# Designing a minibinder for a bacterial DUF3024 protein

The site on this bacterial DUF3024 domain-containing protein poses a mixed chemical problem. Aromatic side chains lie among acidic and basic ones, and loops expose backbone groups that can form hydrogen bonds. A binder, here a helical one of 71 residues, has to reconcile nonpolar packing with these polar neighbours.

Target: MAFSEFEQKRYEKIVGSYIETRRPEPRIRDKLDISYRISGQSIEVFEVRPNWRDSSIIHEHPIAKATYVRTKNNWKIYWMRADLKWHGYEPDSTVKTLEQFIGVIDTDEFGCFWG

Starting binder: QTEKEKFEEYKEAVRRIARRLRKEGDFDEEEFEAKLKEAAEDPDIEKRMEEVGITIDSAIRLIRREYRKEQ

Backbone model:
Amino acid sequence: MAFSEFEQKRYEKIVGSYIETRRPEPRIRDKLDISYRISGQSIEVFEVRPNWRDSSIIHEHPIAKATYVRTKNNWKIYWMRADLKWHGYEPDSTVKTLEQFIGVIDTDEFGCFWG
Amino acid sequence: QTEKEKFEEYKEAVRRIARRLRKEGDFDEEEFEAKLKEAAEDPDIEKRMEEVGITIDSAIRLIRREYRKEQ
């Protein structure tokens, strides 16, 4: 079940504010940027880079994902491993709030998201 | 051994390498980047990277971060 309009606006504010603090300077954003997407019950954070050979092709490289689990009223955290698959983030596999998800990925204790 | 323990061992291996690099002394910027790449290829860190599923680029970044914490 997708988020309500109210939920989506709230989550966009929380995640969007954080993403703005991590974005590179405006003048290099056409070469490297950071963005997010809300889809279904999930919020995905990713890097945006143009293809080296054809700048009209844009690549999105996944960094982190939080999936809301309504039955438990919490968020499951995922990270992208070297095998290019989403895996549960074992150091902190769930958090209670989206703000806590932001705290986990910002701290990035093990270099799994930004390192 | 739990998945969380594997992450902790990885981080500890990164810290050991960062301390070793700090003891090696003076590097200019180009030398430092070469030293980071070489350090990330250390067999101990390579084993830990495979156990956790972390890329070499991520390992290089974490080693750099730990090195800079120690000034």

Every structure and outcome below is a computed view of the interface, and none comes from an experiment. Each step edits the working design, the best binder so far, and is compared with it.

1. Binder Arg65, in helix 4, hydrogen-bonds to the backbone of target Asp108 and Glu109. Does R65T gain or lose affinity? Prediction: it loses affinity. The variant cannot be placed reliably on the target, probably because threonine is too short to reach that loop. Arg65 stays.

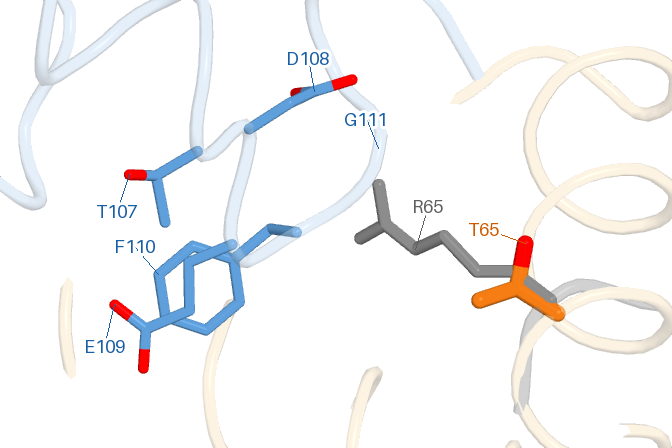
R65T laid onto the earlier pose near target Asp108 and Glu109, with the old side chain gray, the new one orange and target residues blue. Throughout, dashed lines are the polar contacts of just the one model drawn; the text follows the consensus of the predictions, so the two can differ.

2. Binder Glu3, in helix 1, forms a salt bridge with target Arg81 and rests against target Glu90. What does E3K do to complex formation? Prediction: it is strongly disfavoured. No dependable pose emerges, and the edit is dropped. A positive charge facing Arg81 may turn attraction into repulsion.

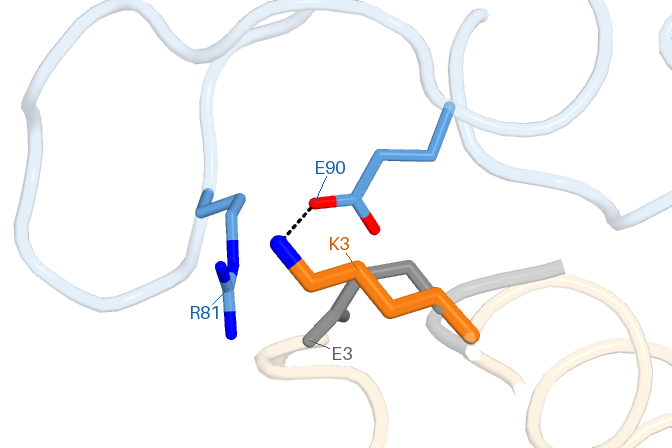
E3K beside target Arg81 and Glu90.

3. Binder Lys4, in helix 1, only grazes target Pro91. With K4Q, does the binder hold on any differently? Prediction: yes, its hold weakens. Glutamine brushes target Glu90 and Pro91, and binder Arg61 gains a hydrogen bond to the backbone of target Trp114. These contacts do not explain the loss. Lys4 stays.

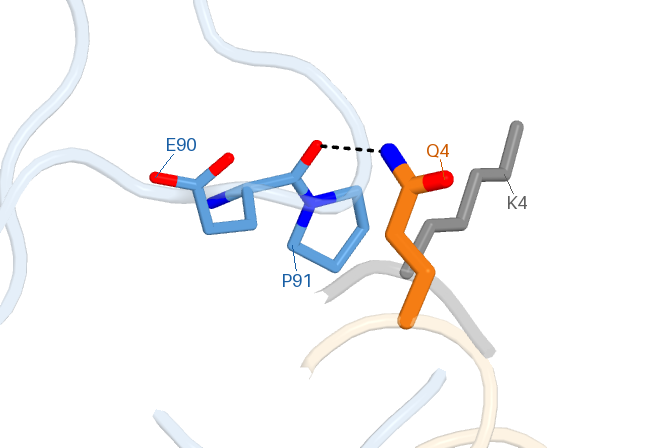
K4Q beside target Glu90 and Pro91.

4. Binder Val52, in helix 3, lies against target Trp79 and hydrogen-bonds through its backbone to target Arg81. Would V52P outcompete the working design? Prediction: no, it would lose badly. Its placement is uncertain, and the edit is discarded. Proline lacks an amide hydrogen and strains helices, so it may distort this backbone contact.

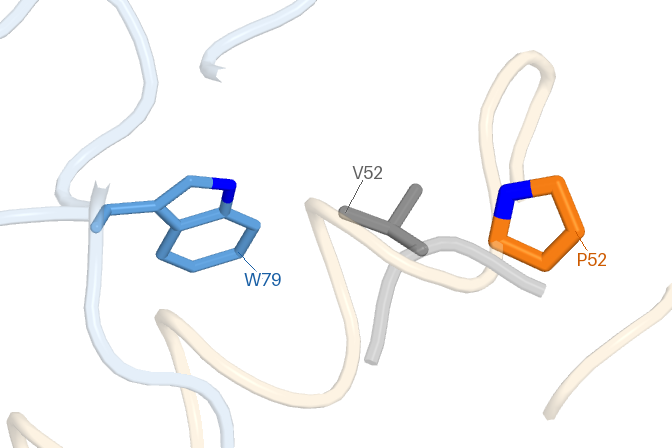
V52P beside target Trp79.

5. Binder Glu3 pairs with target Arg81, while binder Ser58, in helix 4, skims target Gly111 and Gly115. Do E3M and S58N together gain or lose affinity? Prediction: they gain a great deal, and both enter the working design. Met3 lies against target Glu90 without the salt bridge, Asn58 lightly meets target Gly111, Cys112 and Gly115, and binder Val52 leaves target Trp79. Removing an acid from beside Glu90 may help, but neither edit can be credited alone.

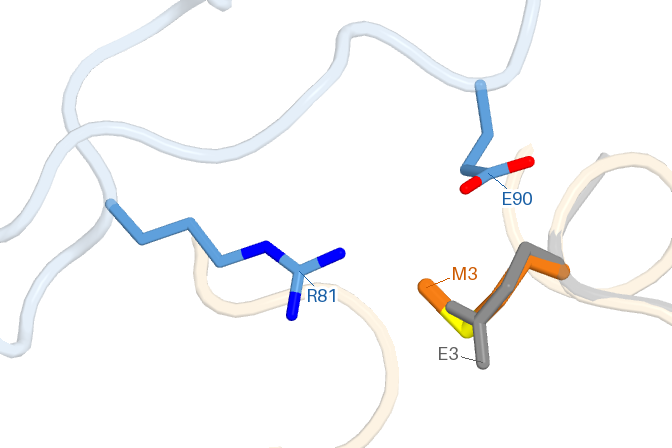
E3M beside target Arg81 and Glu90.

6. Binder Phe7, in helix 1, contacts target Trp79, Glu90, Pro91, Phe110 and Cys112. How does F7L affect complex formation? Prediction: it is favoured, and the edit is kept. Leucine retains Pro91, Phe110 and Cys112. Binder Met3 gains a backbone hydrogen bond to Glu90, binder Arg61 pairs with target Glu47, and binder Arg65 trades the backbone of target Glu109 for that of Thr107. Although binder Ile54 leaves Cys112 and binder Leu62 leaves Phe110, the smaller side chain may let the helices settle more comfortably.

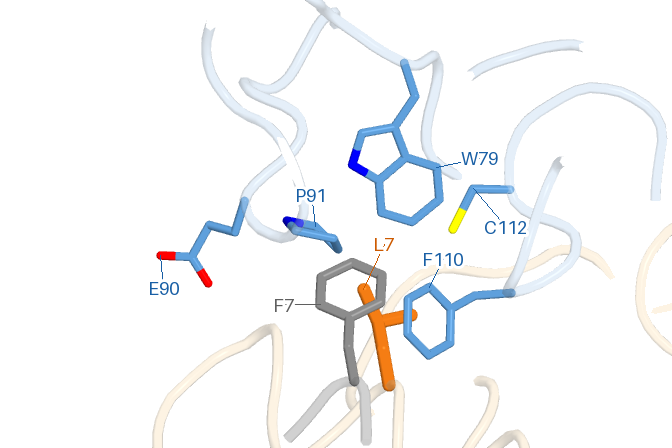
F7L among target Trp79, Glu90, Pro91, Phe110 and Cys112.

7. Binder Glu8, in helix 1, touches target Phe110 and sits near the like charge of target Glu109. Does E8R change the binder's hold? Prediction: not really, so Glu8 stays. Arginine still touches Phe110. Binder Lys11 gains a hydrogen bond to the Glu109 backbone, while binder Asn58 loses one to target Gly111. Either the repulsion costs little or these changes cancel.

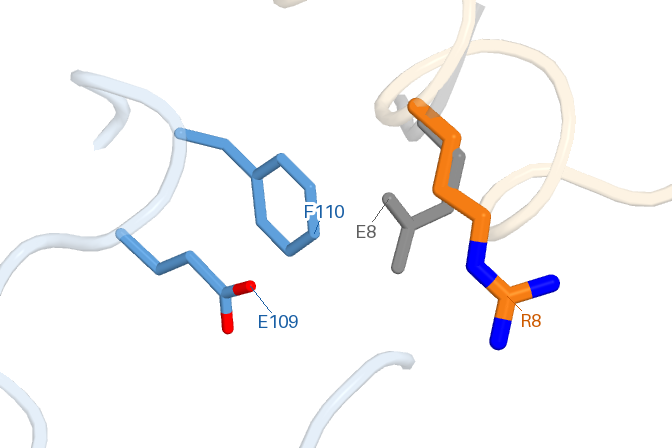
E8R beside target Glu109 and Phe110.

8. Binder Arg61, in helix 4, pairs with target Glu47, hydrogen-bonds to the backbone of target Trp114 and lies against target Gly115, with positively charged target Arg49 nearby. Would R61I outcompete the working design? Prediction: no, it would fall far behind. Isoleucine keeps only the Gly115 contact, suggesting that the polar bonds outweigh any repulsion from Arg49. Arg61 stays.

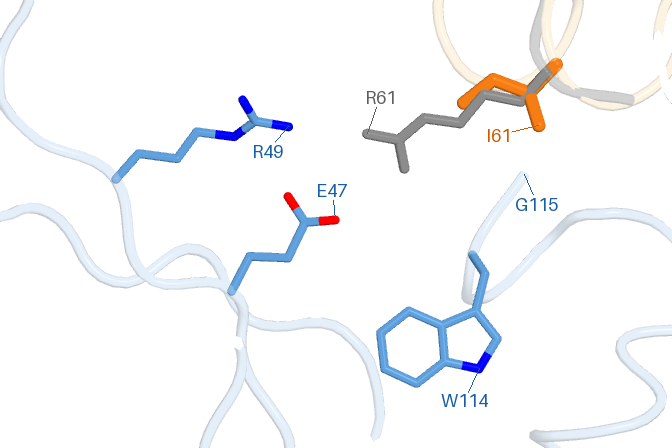
R61I among target Glu47, Arg49, Trp114 and Gly115.

9. Binder Thr2, in the opening loop, grazes target Glu90, and binder Leu7 nestles against target Pro91, Phe110 and Cys112. Do T2S and L7E together gain or lose affinity? Prediction: they lose heavily, and both are dropped. No convincing pose is found. Placing a charge in that nonpolar patch is the likelier cause, though the edits are not separated.

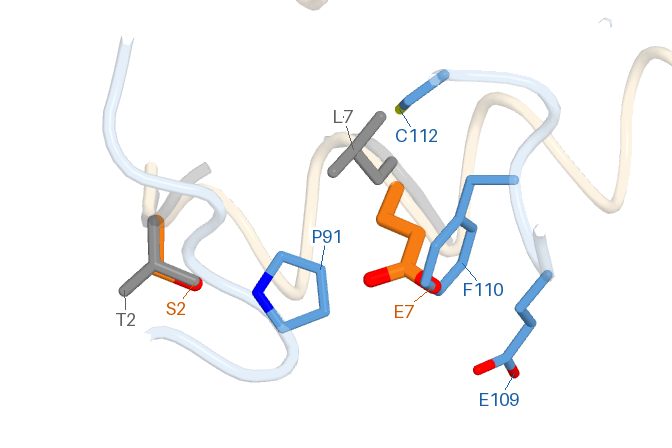
L7E and T2S laid onto the earlier pose near target Pro91, Glu109, Phe110 and Cys112.

10. Binder Gly53, in the loop after helix 3, makes a backbone-to-backbone hydrogen bond with target Ala82. What does G53E do to complex formation? Prediction: it is disfavoured. Glutamate preserves that bond and adds packing and a salt bridge with target Arg81, but approaches target Asp83. Repulsion there, or a loop shape that suits glycine, may outweigh the additions. Gly53 stays.

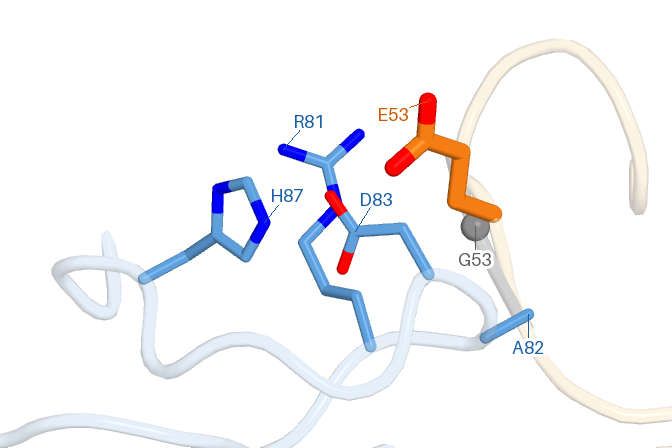
G53E beside target Arg81, Ala82 and Asp83.

11. Binder Lys4 now touches target Pro91 and hydrogen-bonds through its backbone to target Glu90, while binder Gly53 bonds to target Ala82. Do K4E and G53A together change the hold? Prediction: yes, it weakens sharply, and neither is kept. The pose is unreliable. An acid near Glu90, a side chain in the glycine loop, or both could be responsible.

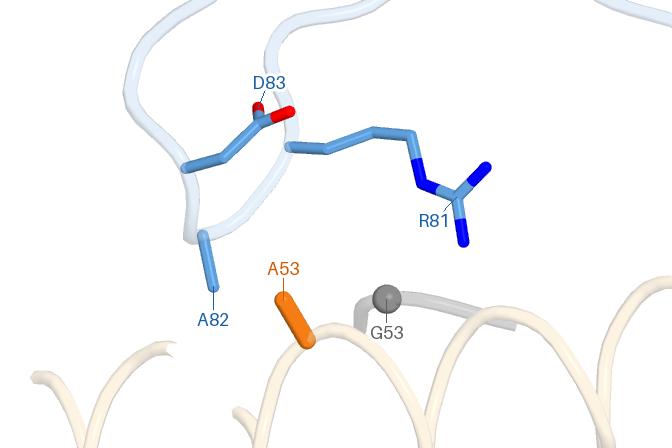
G53A beside target Arg81, Ala82 and Asp83.

12. Binder Tyr10, in helix 1, makes only glancing contact with target Phe110. Would Y10K outcompete the working design? Prediction: no, it would lose by a wide margin. The variant has no trustworthy pose. So light a contact hardly explains this, but the ring may support the binder's own packing. Tyr10 stays.

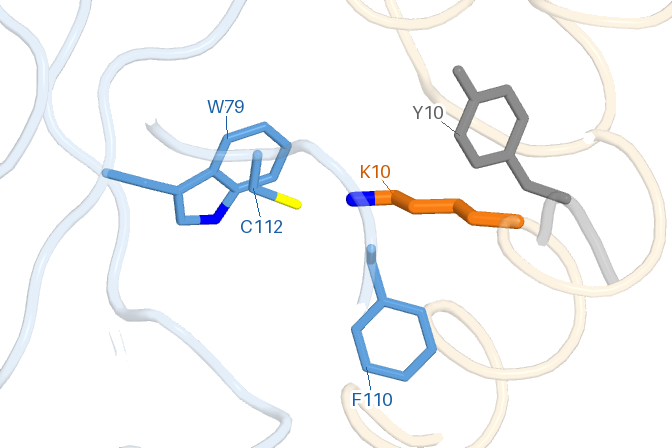
Y10K laid onto the earlier pose near target Trp79, Phe110 and Cys112.

13. Binder Lys4 contacts target Glu90 and Pro91, and binder Leu62, in helix 4, rests on target Gly111. Do K4R and L62V together gain or lose affinity? Prediction: they lose affinity, and both are dropped. Arg4 hydrogen-bonds to the Pro91 backbone, touches Pro91 and target Phe110, and pairs with target Glu109. Val62 meets Gly111 and target Gly115. However, binder Lys11 loses its packing and salt bridge with Glu109, and binder Met3 its hydrogen bond to Glu90. Arginine may simply displace a useful partner, though valine could also be at fault.

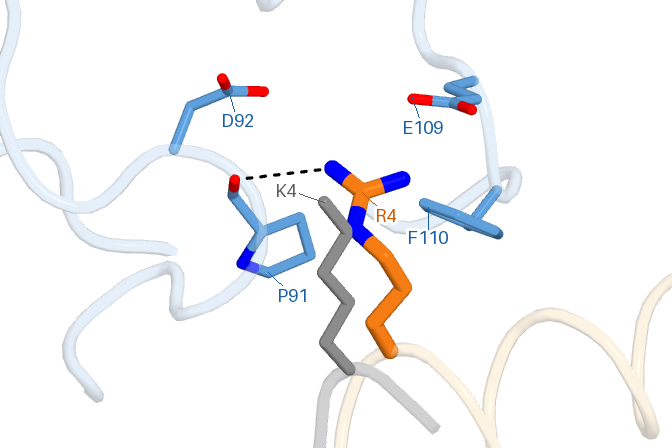
K4R among target Pro91, Asp92, Glu109 and Phe110.

14. Binder Tyr10 still sits at the edge of target Phe110. How does Y10L affect complex formation? Prediction: it is disfavoured, so tyrosine stays. Leucine makes no lasting target contact. Binder Ile54 and Leu62 regain target Cys112 and Phe110, respectively, and binder Arg65 exchanges its bond to target Thr107 for a salt bridge with Asp108. Leucine seems less damaging than lysine, perhaps because it partly replaces the ring's nonpolar bulk.

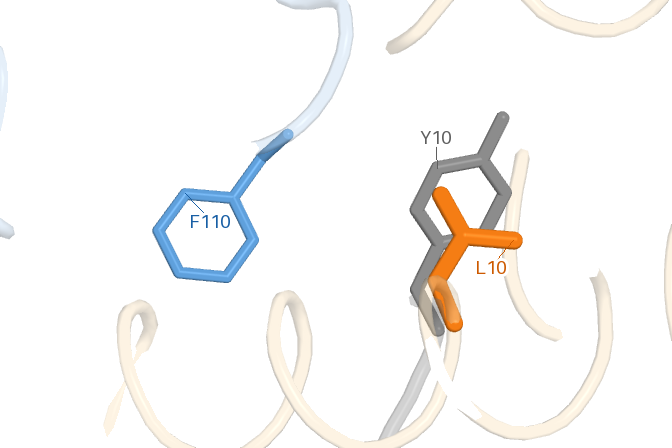
Y10L near target Phe110.

15. Binder Leu62 lies against target Gly111. Does L62F change the binder's hold? Prediction: yes, it holds on better, and the edit is kept. The ring spans target Phe110, Gly111 and Gly115, while binder Arg65 gains a salt bridge with target Asp108 and a hydrogen bond to the Gly115 backbone. Binder Met3 and Asn58 lose their hydrogen bonds to target Glu90 and Gly111. A broad, flat side chain plausibly suits a surface that glycines leave open.

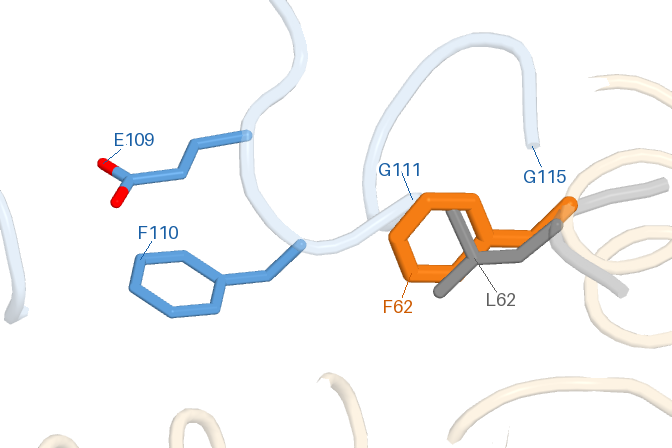
L62F beside target Glu109, Phe110, Gly111 and Gly115.

16. Binder Glu51, in helix 3, just brushes target Arg81. Would E51D outcompete the working design? Prediction: probably not, as they look evenly matched. Aspartate has no persistent target contact, and binder Val52 loses its backbone bond to Arg81. Neither contact appears essential. Glu51 stays.

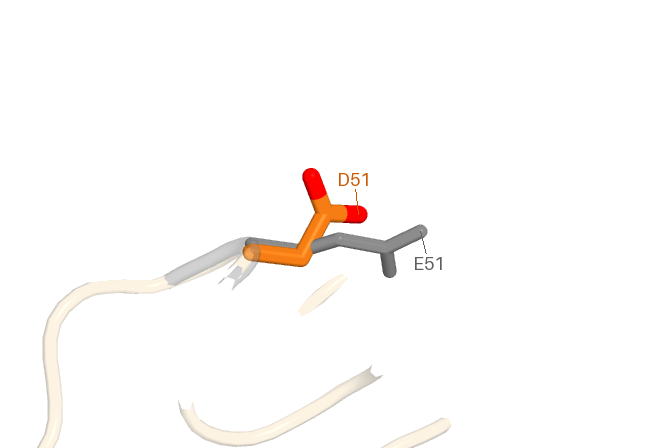
E51D, with no target residue close enough to be drawn.

17. Binder Lys4 now only skims target Glu90 and Pro91. Does K4N gain or lose affinity? Prediction: neither, so Lys4 stays. Asparagine rests against Glu90, while binder Leu7 loses touch with target Cys112. A positive charge here seems dispensable in this design, and the contacts leave unclear why glutamine fared worse earlier.

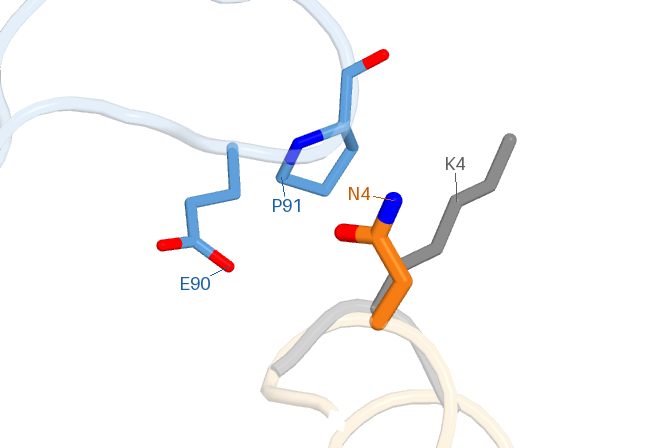
K4N beside target Glu90 and Pro91.

The best design overall comes from step 15 and carries E3M, F7L, S58N and L62F. It has a confidently modelled interface and is predicted to bind far better than the starting design.

Final binder: QTMKEKLEEYKEAVRRIARRLRKEGDFDEEEFEAKLKEAAEDPDIEKRMEEVGITIDNAIRFIRREYRKEQ

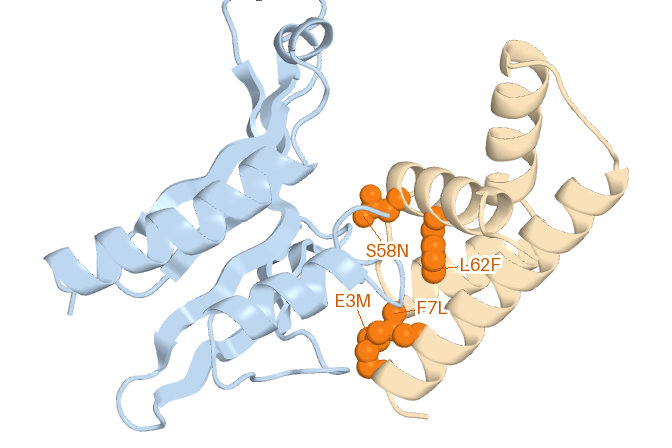
The final complex, with the target pale blue, the binder pale orange and the side chains that differ from the start as orange spheres.

For this target, the predictions favour nonpolar packing around its Phe110: binder leucine at 7, also meeting target Pro91 and Cys112, and phenylalanine at 62, covering target Gly111 and Gly115. They favour long, positive side chains alongside, with binder Arg61 reaching target Glu47 and Trp114, and binder Arg65 reaching target Thr107, Asp108 and Gly115. Binder Lys11 pairs with target Glu109, though it is never edited. Glycine is preferred at binder 53, opposite target Ala82, and tyrosine at 10, while Met3 and Asn58 are supported only as a pair.

The predictions argue against lysine at binder position 3, proline at 52, replacing either arginine with the shorter neutral residues tried, and probably an acid at 7. Positions 8 and 51 tolerate the edits tried, and position 4 gives mixed results. A new salt bridge alone is no guarantee of better predicted binding.